Side-chain chemistry of a minibinder for a Brachyspira exonuclease

A protein surface that mixes nonpolar side chains, charged groups and exposed backbone poses a problem of balance, because a partner that shields one group from water may strip water from a neighbour that needs it. The site examined here, on an exonuclease from Brachyspira, was such a surface. All structures and effects on binding described below were predicted by computation, and none was measured experimentally.

The target sequence was: MALDGKENNIIDLITNTYQHISGIGPKKEALLWEEGLTDWQSALKNINYYAMPNSIREALKDELPKSIYNLNSKNYDYFLKKFPNQILYRLYPMFMDKTVFLDIETTGMKPAKSYVTVIGCYDGKDMQVFVHGKNERDFLDYIKNYSIVVTFNGSCFDIPFLERYFNTKIKCAQIDLRFVLKDLGYTGGLKKIEKDVGIDRGDDMLGVNGYTAVLLWNYYLDTKDETAIDSLIHYNLLDTIDLEYLLCLAYNKYAEKYKTSLLDYKELPSVNKYKPNKKLIDYLHKHPHKYSPKNDD

The starting minibinder, 73 residues long, was: MTDEELEDLRRRIIKLGKALAKRKAETGIEDDTPDEDREGFELLDAMQYVDDNSPLGKLWKSFMKEFVYSDFN

This is the structural model for those sequences.
């Protein structure tokens, strides 16, 4: 391991945590950082110098050689099983080609009474959409290509919804950016956070929410107007694409805090293929009950 | 978020939960009206601003367990 500051920062941020070690949580990790244990290699080399409880010293002596070996051998799956979800973002650089950003639209909040209408996916290269009644089952094979799924609030909604809807388990490890960003002091919903960090897509979508998605879907079912479903896909994919930017932001905030190298942001892609029909959206807002679910009580 | 906004969210969650519980008790079916579906999505969006460990956050978790996911066990 190099100590001169020219090393790959991906390794540095991963080697800064101890929470993958049994018995070491955030409080114990903070104490280790205060003692100067900011890097696995240096900590192991000087392990008998630092003041710490003997049980913690023995846990570090047992795990750190294994961690260093697996990192150097590029056996990154070793860490995927050990990292708590809250710090899983530290693995993102090693899993970029195996990470998918995901957001869903549904006909309601209750999986027993509703279904998924759109599953939007973005993996840093390609956008994929899965639409009810067209290709939604293909999602099950698609998601098997990924090790990490990234959502905003999806650990509380999207993933449980999909698991119950498809009666299956999604085996991806989960990064829920709601909680990662909250730990960094970014609170509120996705749109507020996007504004706070300077994402400007020129589309102020305060009037497009989950219920607008229901109205668009029902309009599509009634009319077969593809511009309704293109509108739904457009906004779903924008949210999904923004998750990659937000993950990089979160990673870089921690990298700055611990003085490691940063990830480069990439230009946010366009969803030009799926153009929104703004006249239709305005119409639906003026006539919300016309395309509401048929249980009008 | 102000105390007034938090209290408004609390009242809205309780009101929605009571309506859903009443309908379930009377019919055995967990049907939502269009207005209740809209309110559910608006609450889901608003609760993104609330600390999970707060009293309101805990109320919301209980609501989600009881009225959104409880029927799958």

The binder met the target mainly through its second and third helices and the adjoining loops. Each trial made one change to the best design so far and was judged against it.

In the first trial, L44K in helix 2 was predicted to impair binding. The leucine had rested against target M109 and F157, whereas the lysine variant could not be placed reliably on the target. A charge was probably costly between these nonpolar side chains, and leucine stayed.

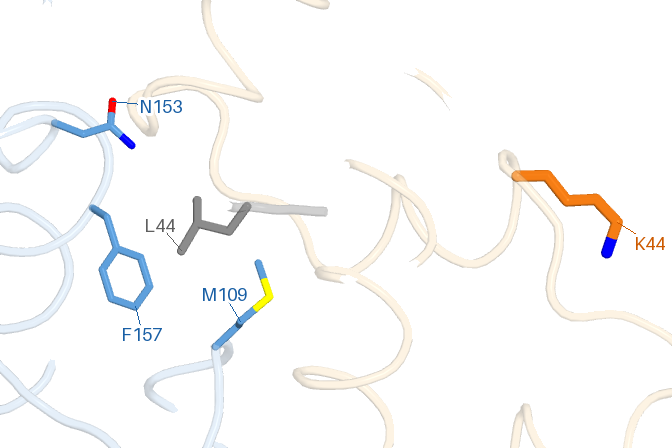
L44K is overlaid on the earlier pose near target M109, N153 and F157, with the old side chain gray, the new one orange and target residues blue. Only one of the repeated predictions is pictured each time, with dashes for its possible hydrogen bonds; a bond that most other predictions lack is treated as absent in the text.

F41T, a turn earlier in the same helix, was also predicted to impair binding. The ring had spanned target G108, M109, G210 and Y211, and with threonine no dependable binding geometry emerged. The short, polar side chain presumably could not cover this patch, and it was not kept.

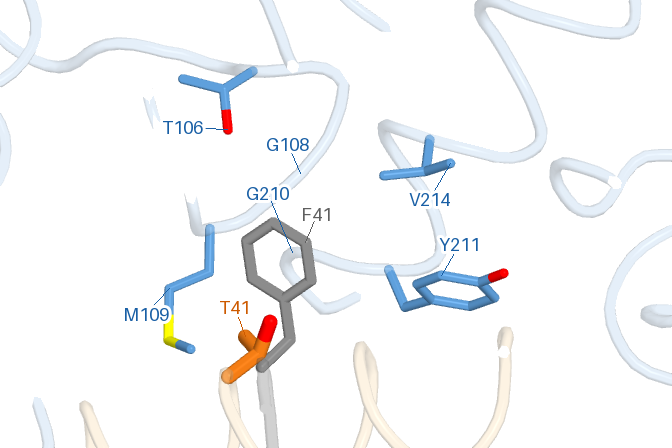
F41T is shown among target G108, M109, G210, Y211 and V214.

V50D, in the loop after helix 2, impaired predicted binding and was dropped. The valine backbone had formed a hydrogen bond with target R178, but the variant's placement was uncertain. Aspartate offers the same backbone groups, so that contact alone did not explain the result.

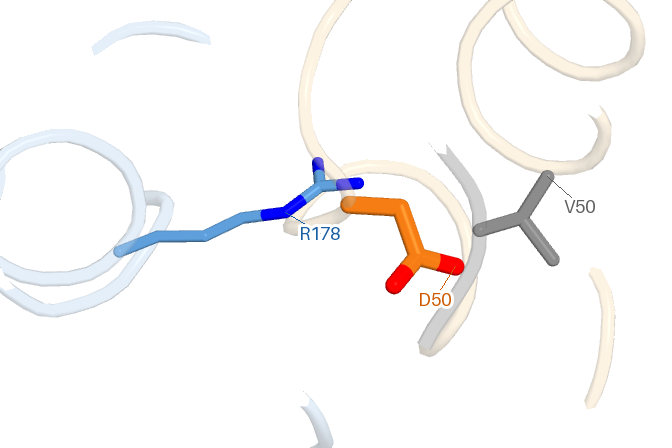
V50D is superimposed on the earlier pose beside target R178.

F41N was predicted to impair binding. Like threonine, asparagine gave no well-defined complex, suggesting that a small polar group could not replace the broad ring against target M109 and Y211. Phenylalanine remained.

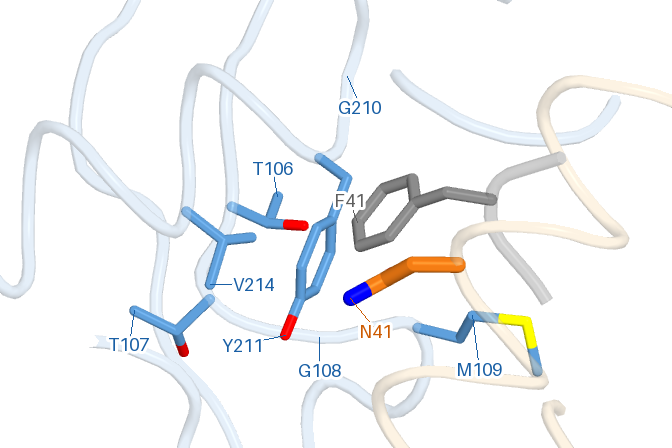
F41N appears with target G108, M109, G210 and Y211.

E30Y, in the loop before helix 2, left predicted binding about the same and was not adopted. Glutamate had only grazed target K110 and K113, while tyrosine formed a hydrogen bond to K110 through its backbone. Gains elsewhere, including a bond from binder D35 to target N295, may have offset losses such as the contact of binder Q48 with target F152.

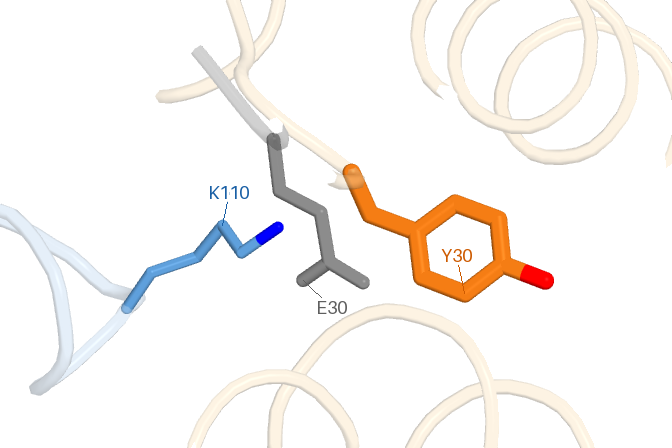
E30Y is shown beside target K110, with the old binder laid onto the new pose.

Y49E, at the end of helix 2, was predicted to improve binding and was carried forward. Tyrosine had touched target T187, G188 and K192 and bonded to the backbone of G189. Glutamate kept only the G188 contact, while binder Q48 gained one with target N153. Attraction to the nearby positive K192 may have contributed, although no salt bridge was seen.

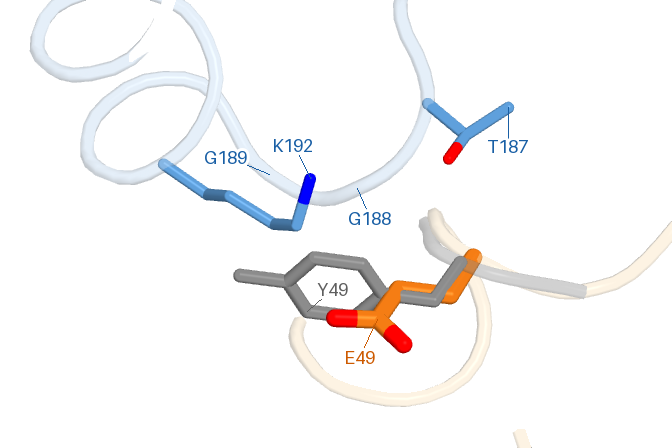
Y49E is shown against target T187, G188, G189 and K192.

Y69F, in helix 3, was predicted to improve binding greatly, making Y49E/Y69F the best design so far. Phenylalanine preserved the tyrosine's contacts with target P111, P160 and R164 and also reached F157 and F161. Removing the hydroxyl probably let the ring settle into this largely hydrophobic pocket without burying a polar group.

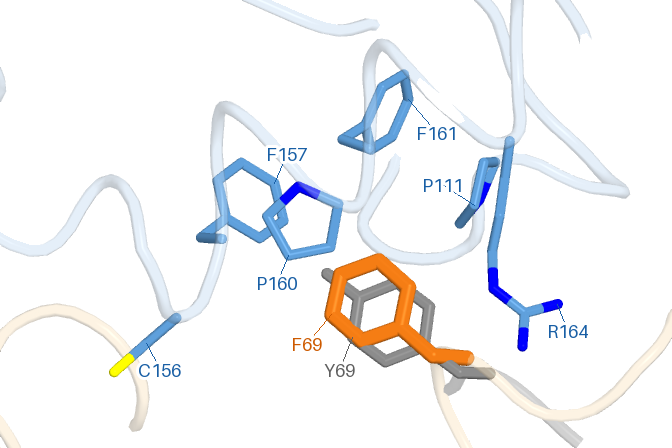
Y69F is surrounded by target P111, F157, P160, F161 and R164.

With R38F in helix 2, predicted binding was severely impaired, so arginine was retained. It had lain against target Y211 and P288, whereas phenylalanine met only Y211. Binder F41 also lost its contact with Y211, and binder E30 and D32 lost their hydrogen bond and salt bridge, respectively, to target K110. The new ring may have disturbed the seating of this whole region.

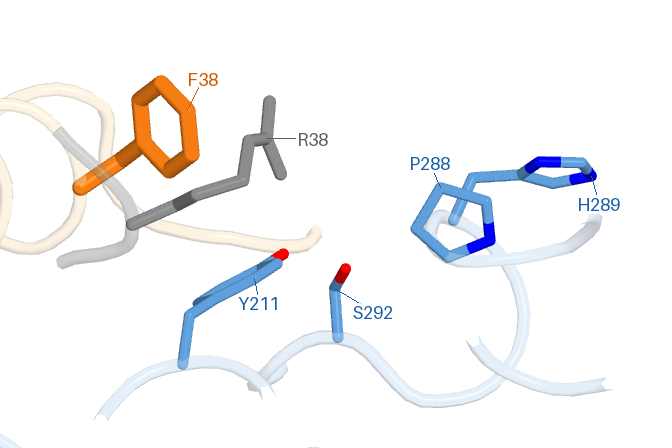
R38F is drawn with target Y211, P288, H289 and S292.

F41H was predicted to impair binding and was set aside. Phenylalanine had by now contacted target G108, M109, G210, Y211 and V214, of which histidine retained only G108. Binder L44 also lost contact with target M109, although binder W60 gained it. Together with the threonine and asparagine variants, this suggested that the position needed hydrophobic bulk, which a smaller, more polar ring did not supply.

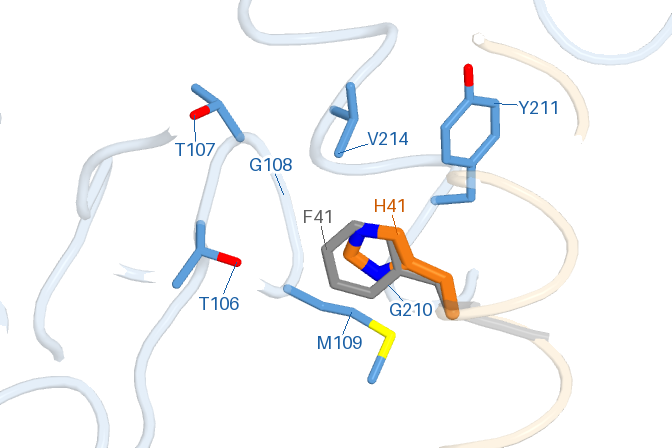
F41H is shown near target G108, M109, G210, Y211 and V214.

For M64R in helix 3, the prediction was a large impairment of binding. The methionine had leaned on target M109, and the arginine variant found no convincing position on the target. A bulky, strongly hydrated cation was probably ill suited to this nonpolar contact, and the change was rejected.

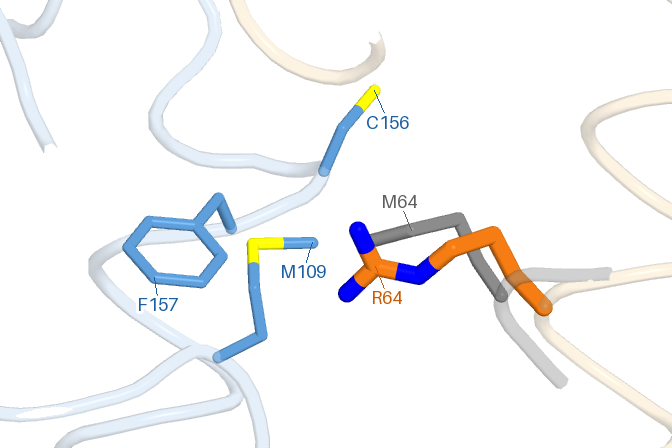
M64R is overlaid on the earlier pose near target M109, C156 and F157.

L44E was predicted to impair binding sharply and was discarded. Where leucine had covered target M109 and F157, glutamate left the arrangement of the complex unresolved. Charges of both signs had now fared poorly here, which pointed to the cost of burying either one.

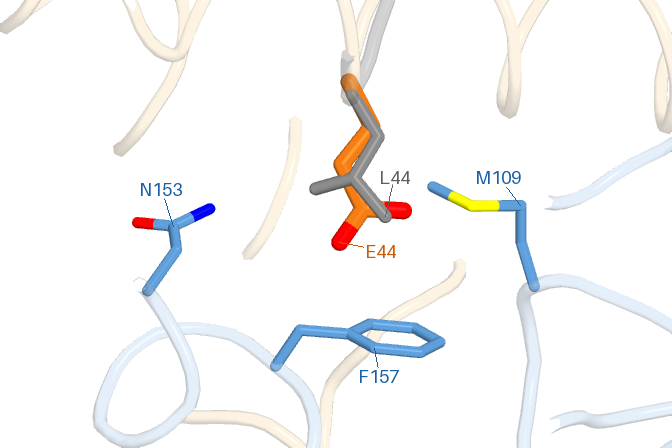
L44E is laid onto the earlier pose beside target M109, N153 and F157.

F69D strongly impaired predicted binding, and phenylalanine stayed. The ring had occupied the pocket of target P111, F157, P160, F161 and R164, while aspartate yielded no reliable complex. Any attraction to R164 apparently could not repay the lost nonpolar surface, consistent with the preference for phenylalanine over tyrosine.

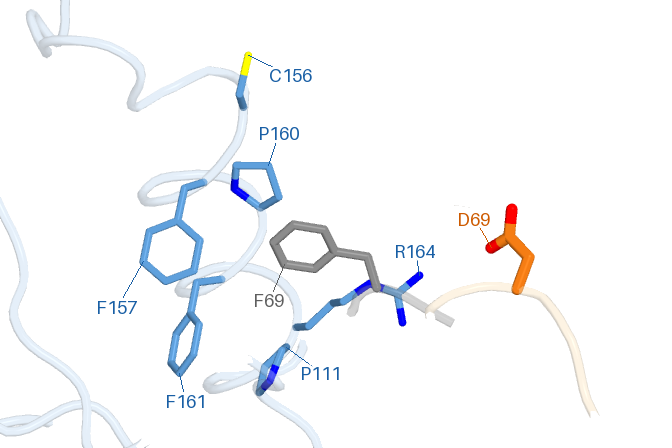
F69D is superimposed on the earlier pose among target P111, F157, P160, F161 and R164.

M47Y, in helix 2, was predicted to impair binding greatly and was not kept. Methionine had only brushed target R178, whereas tyrosine lay against it and formed a backbone hydrogen bond with it. Binder P34 gained contacts too, but binder F41 lost target V214 and binder F72 lost target A112. The larger side chain may have shifted the binder, though the contacts did not account for so large an effect.

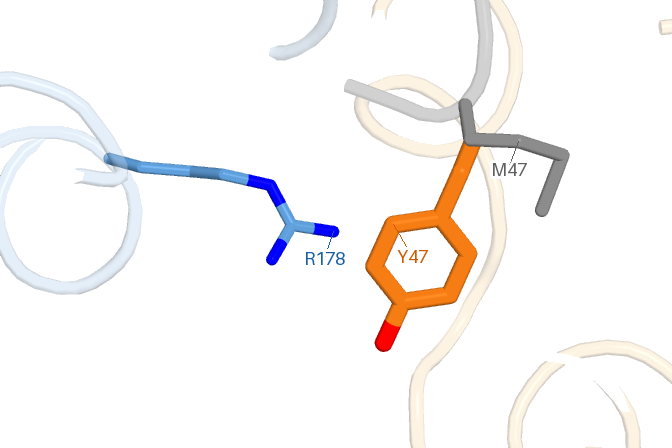
M47Y is shown next to target R178.

Q48F, at the next position, left predicted binding essentially unchanged. Both side chains contacted target N153, R178 and G189, but the ring exchanged F152 for G188. The backbone hydrogen bonds from binder positions 48 and 50 to R178 disappeared, as did the contact of binder L44 with target F157. Added nonpolar surface may have balanced these losses, and glutamine was retained.

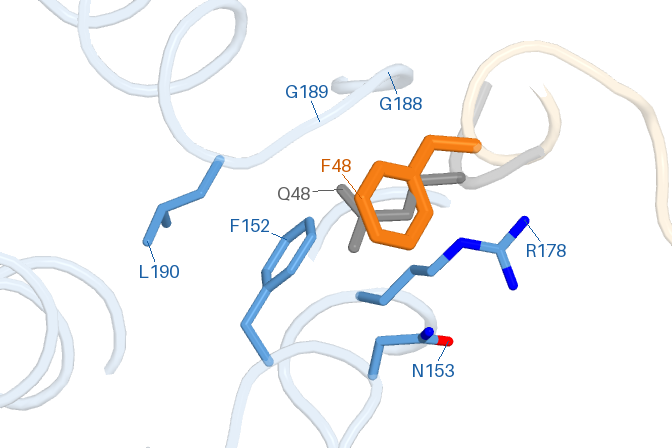
Q48F is drawn with target F152, N153, R178, G188 and G189.

D37V, early in helix 2, was predicted to improve binding and joined Y49E/Y69F in the best design so far. Aspartate had made only glancing contact with target G108, M109 and Y211, while valine nestled against Y211 and P293. On target M109, binder W60 gained a contact and binder L44 lost one. A compact hydrophobic group probably suited the tyrosine and proline rings better than a carboxylate did.

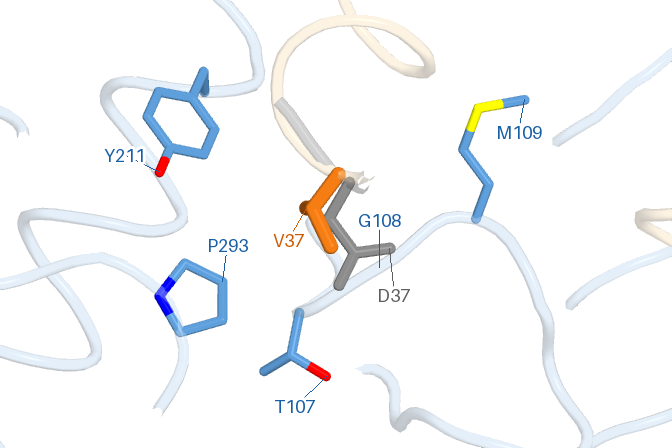
D37V appears beside target G108, M109, Y211 and P293.

E49N impaired predicted binding, so glutamate remained. Asparagine kept the contact with target G188 and added hydrogen bonds to the backbone of G188 and G189. Tyrosine and asparagine had thus both bonded to this loop yet ranked below glutamate, suggesting that negative charge mattered more here than those bonds.

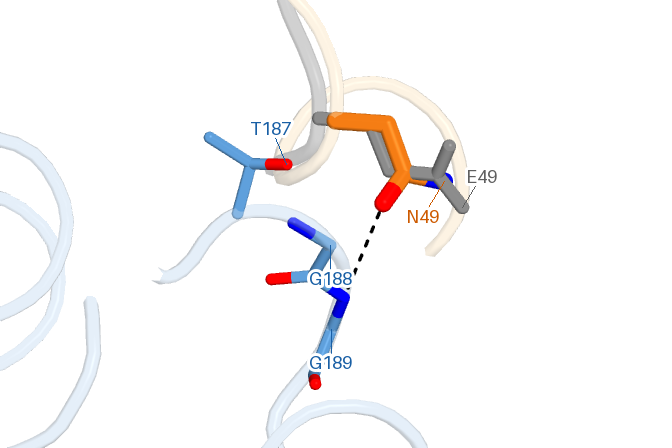
E49N is shown against target T187, G188 and G189.

M64A was predicted to impair binding and was not adopted. Methionine had reached target M109, whereas alanine made no consistent contact with the target. Read alongside the arginine variant, this implied a need for both length and nonpolar character.

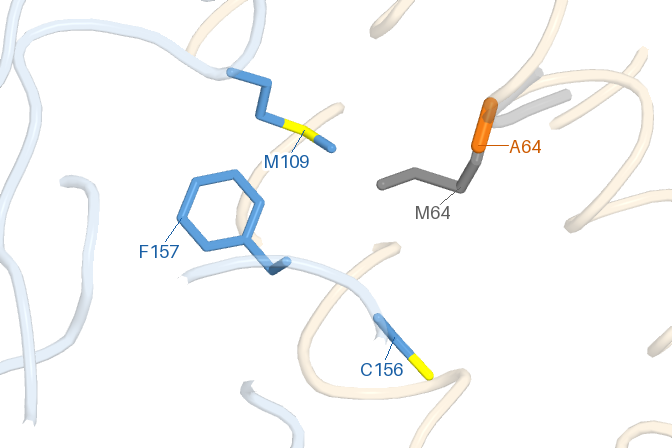
M64A is drawn near target M109, C156 and F157.

The best design overall was D37V/Y49E/Y69F, which was predicted to bind far better than the starting design and had a confidently modelled interface.

Its sequence was: MTDEELEDLRRRIIKLGKALAKRKAETGIEDDTPDEVREGFELLDAMQEVDDNSPLGKLWKSFMKEFVFSDFN

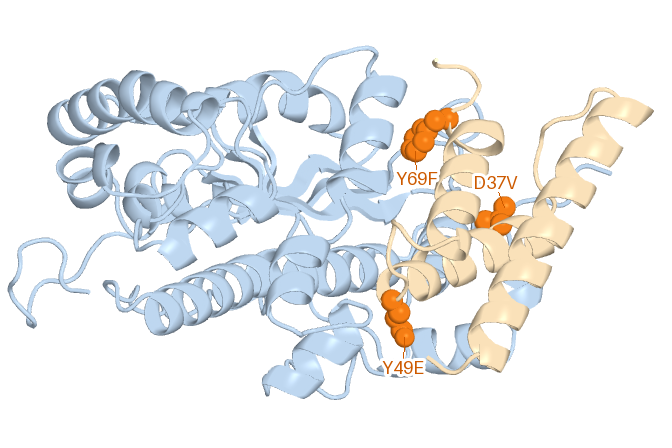
The whole complex shows the target in pale blue, the binder in pale orange and the D37V/Y49E/Y69F side chains as orange spheres.

Taken together, the predictions favored a binder whose two contacting helices covered the target's nonpolar surface. On the binder, F69 suited the pocket around target P111, F157, P160 and F161, and F41 suited the patch between target M109 and Y211. Supporting these rings were a leucine at 44 against target F157, a long nonpolar side chain at 64 against target M109, and a compact hydrophobic one at 37 against target Y211 and P293.

Around this core, the predictions favored glutamate at binder position 49, arginine at 38, methionine at 47 and valine at 50, while positions 30 and 48 each tolerated an aromatic replacement without benefit. Salt bridges from binder D32, D51 and D52 to target K110, K182 and R178, respectively, were present but were not tested directly. The features to avoid were charge at 44, 64 or 69, smaller polar residues at 41, truncation at 64, aspartate at 50, and the aromatic rings tried at 38 and 47. An added hydrogen bond did not by itself signal better predicted binding.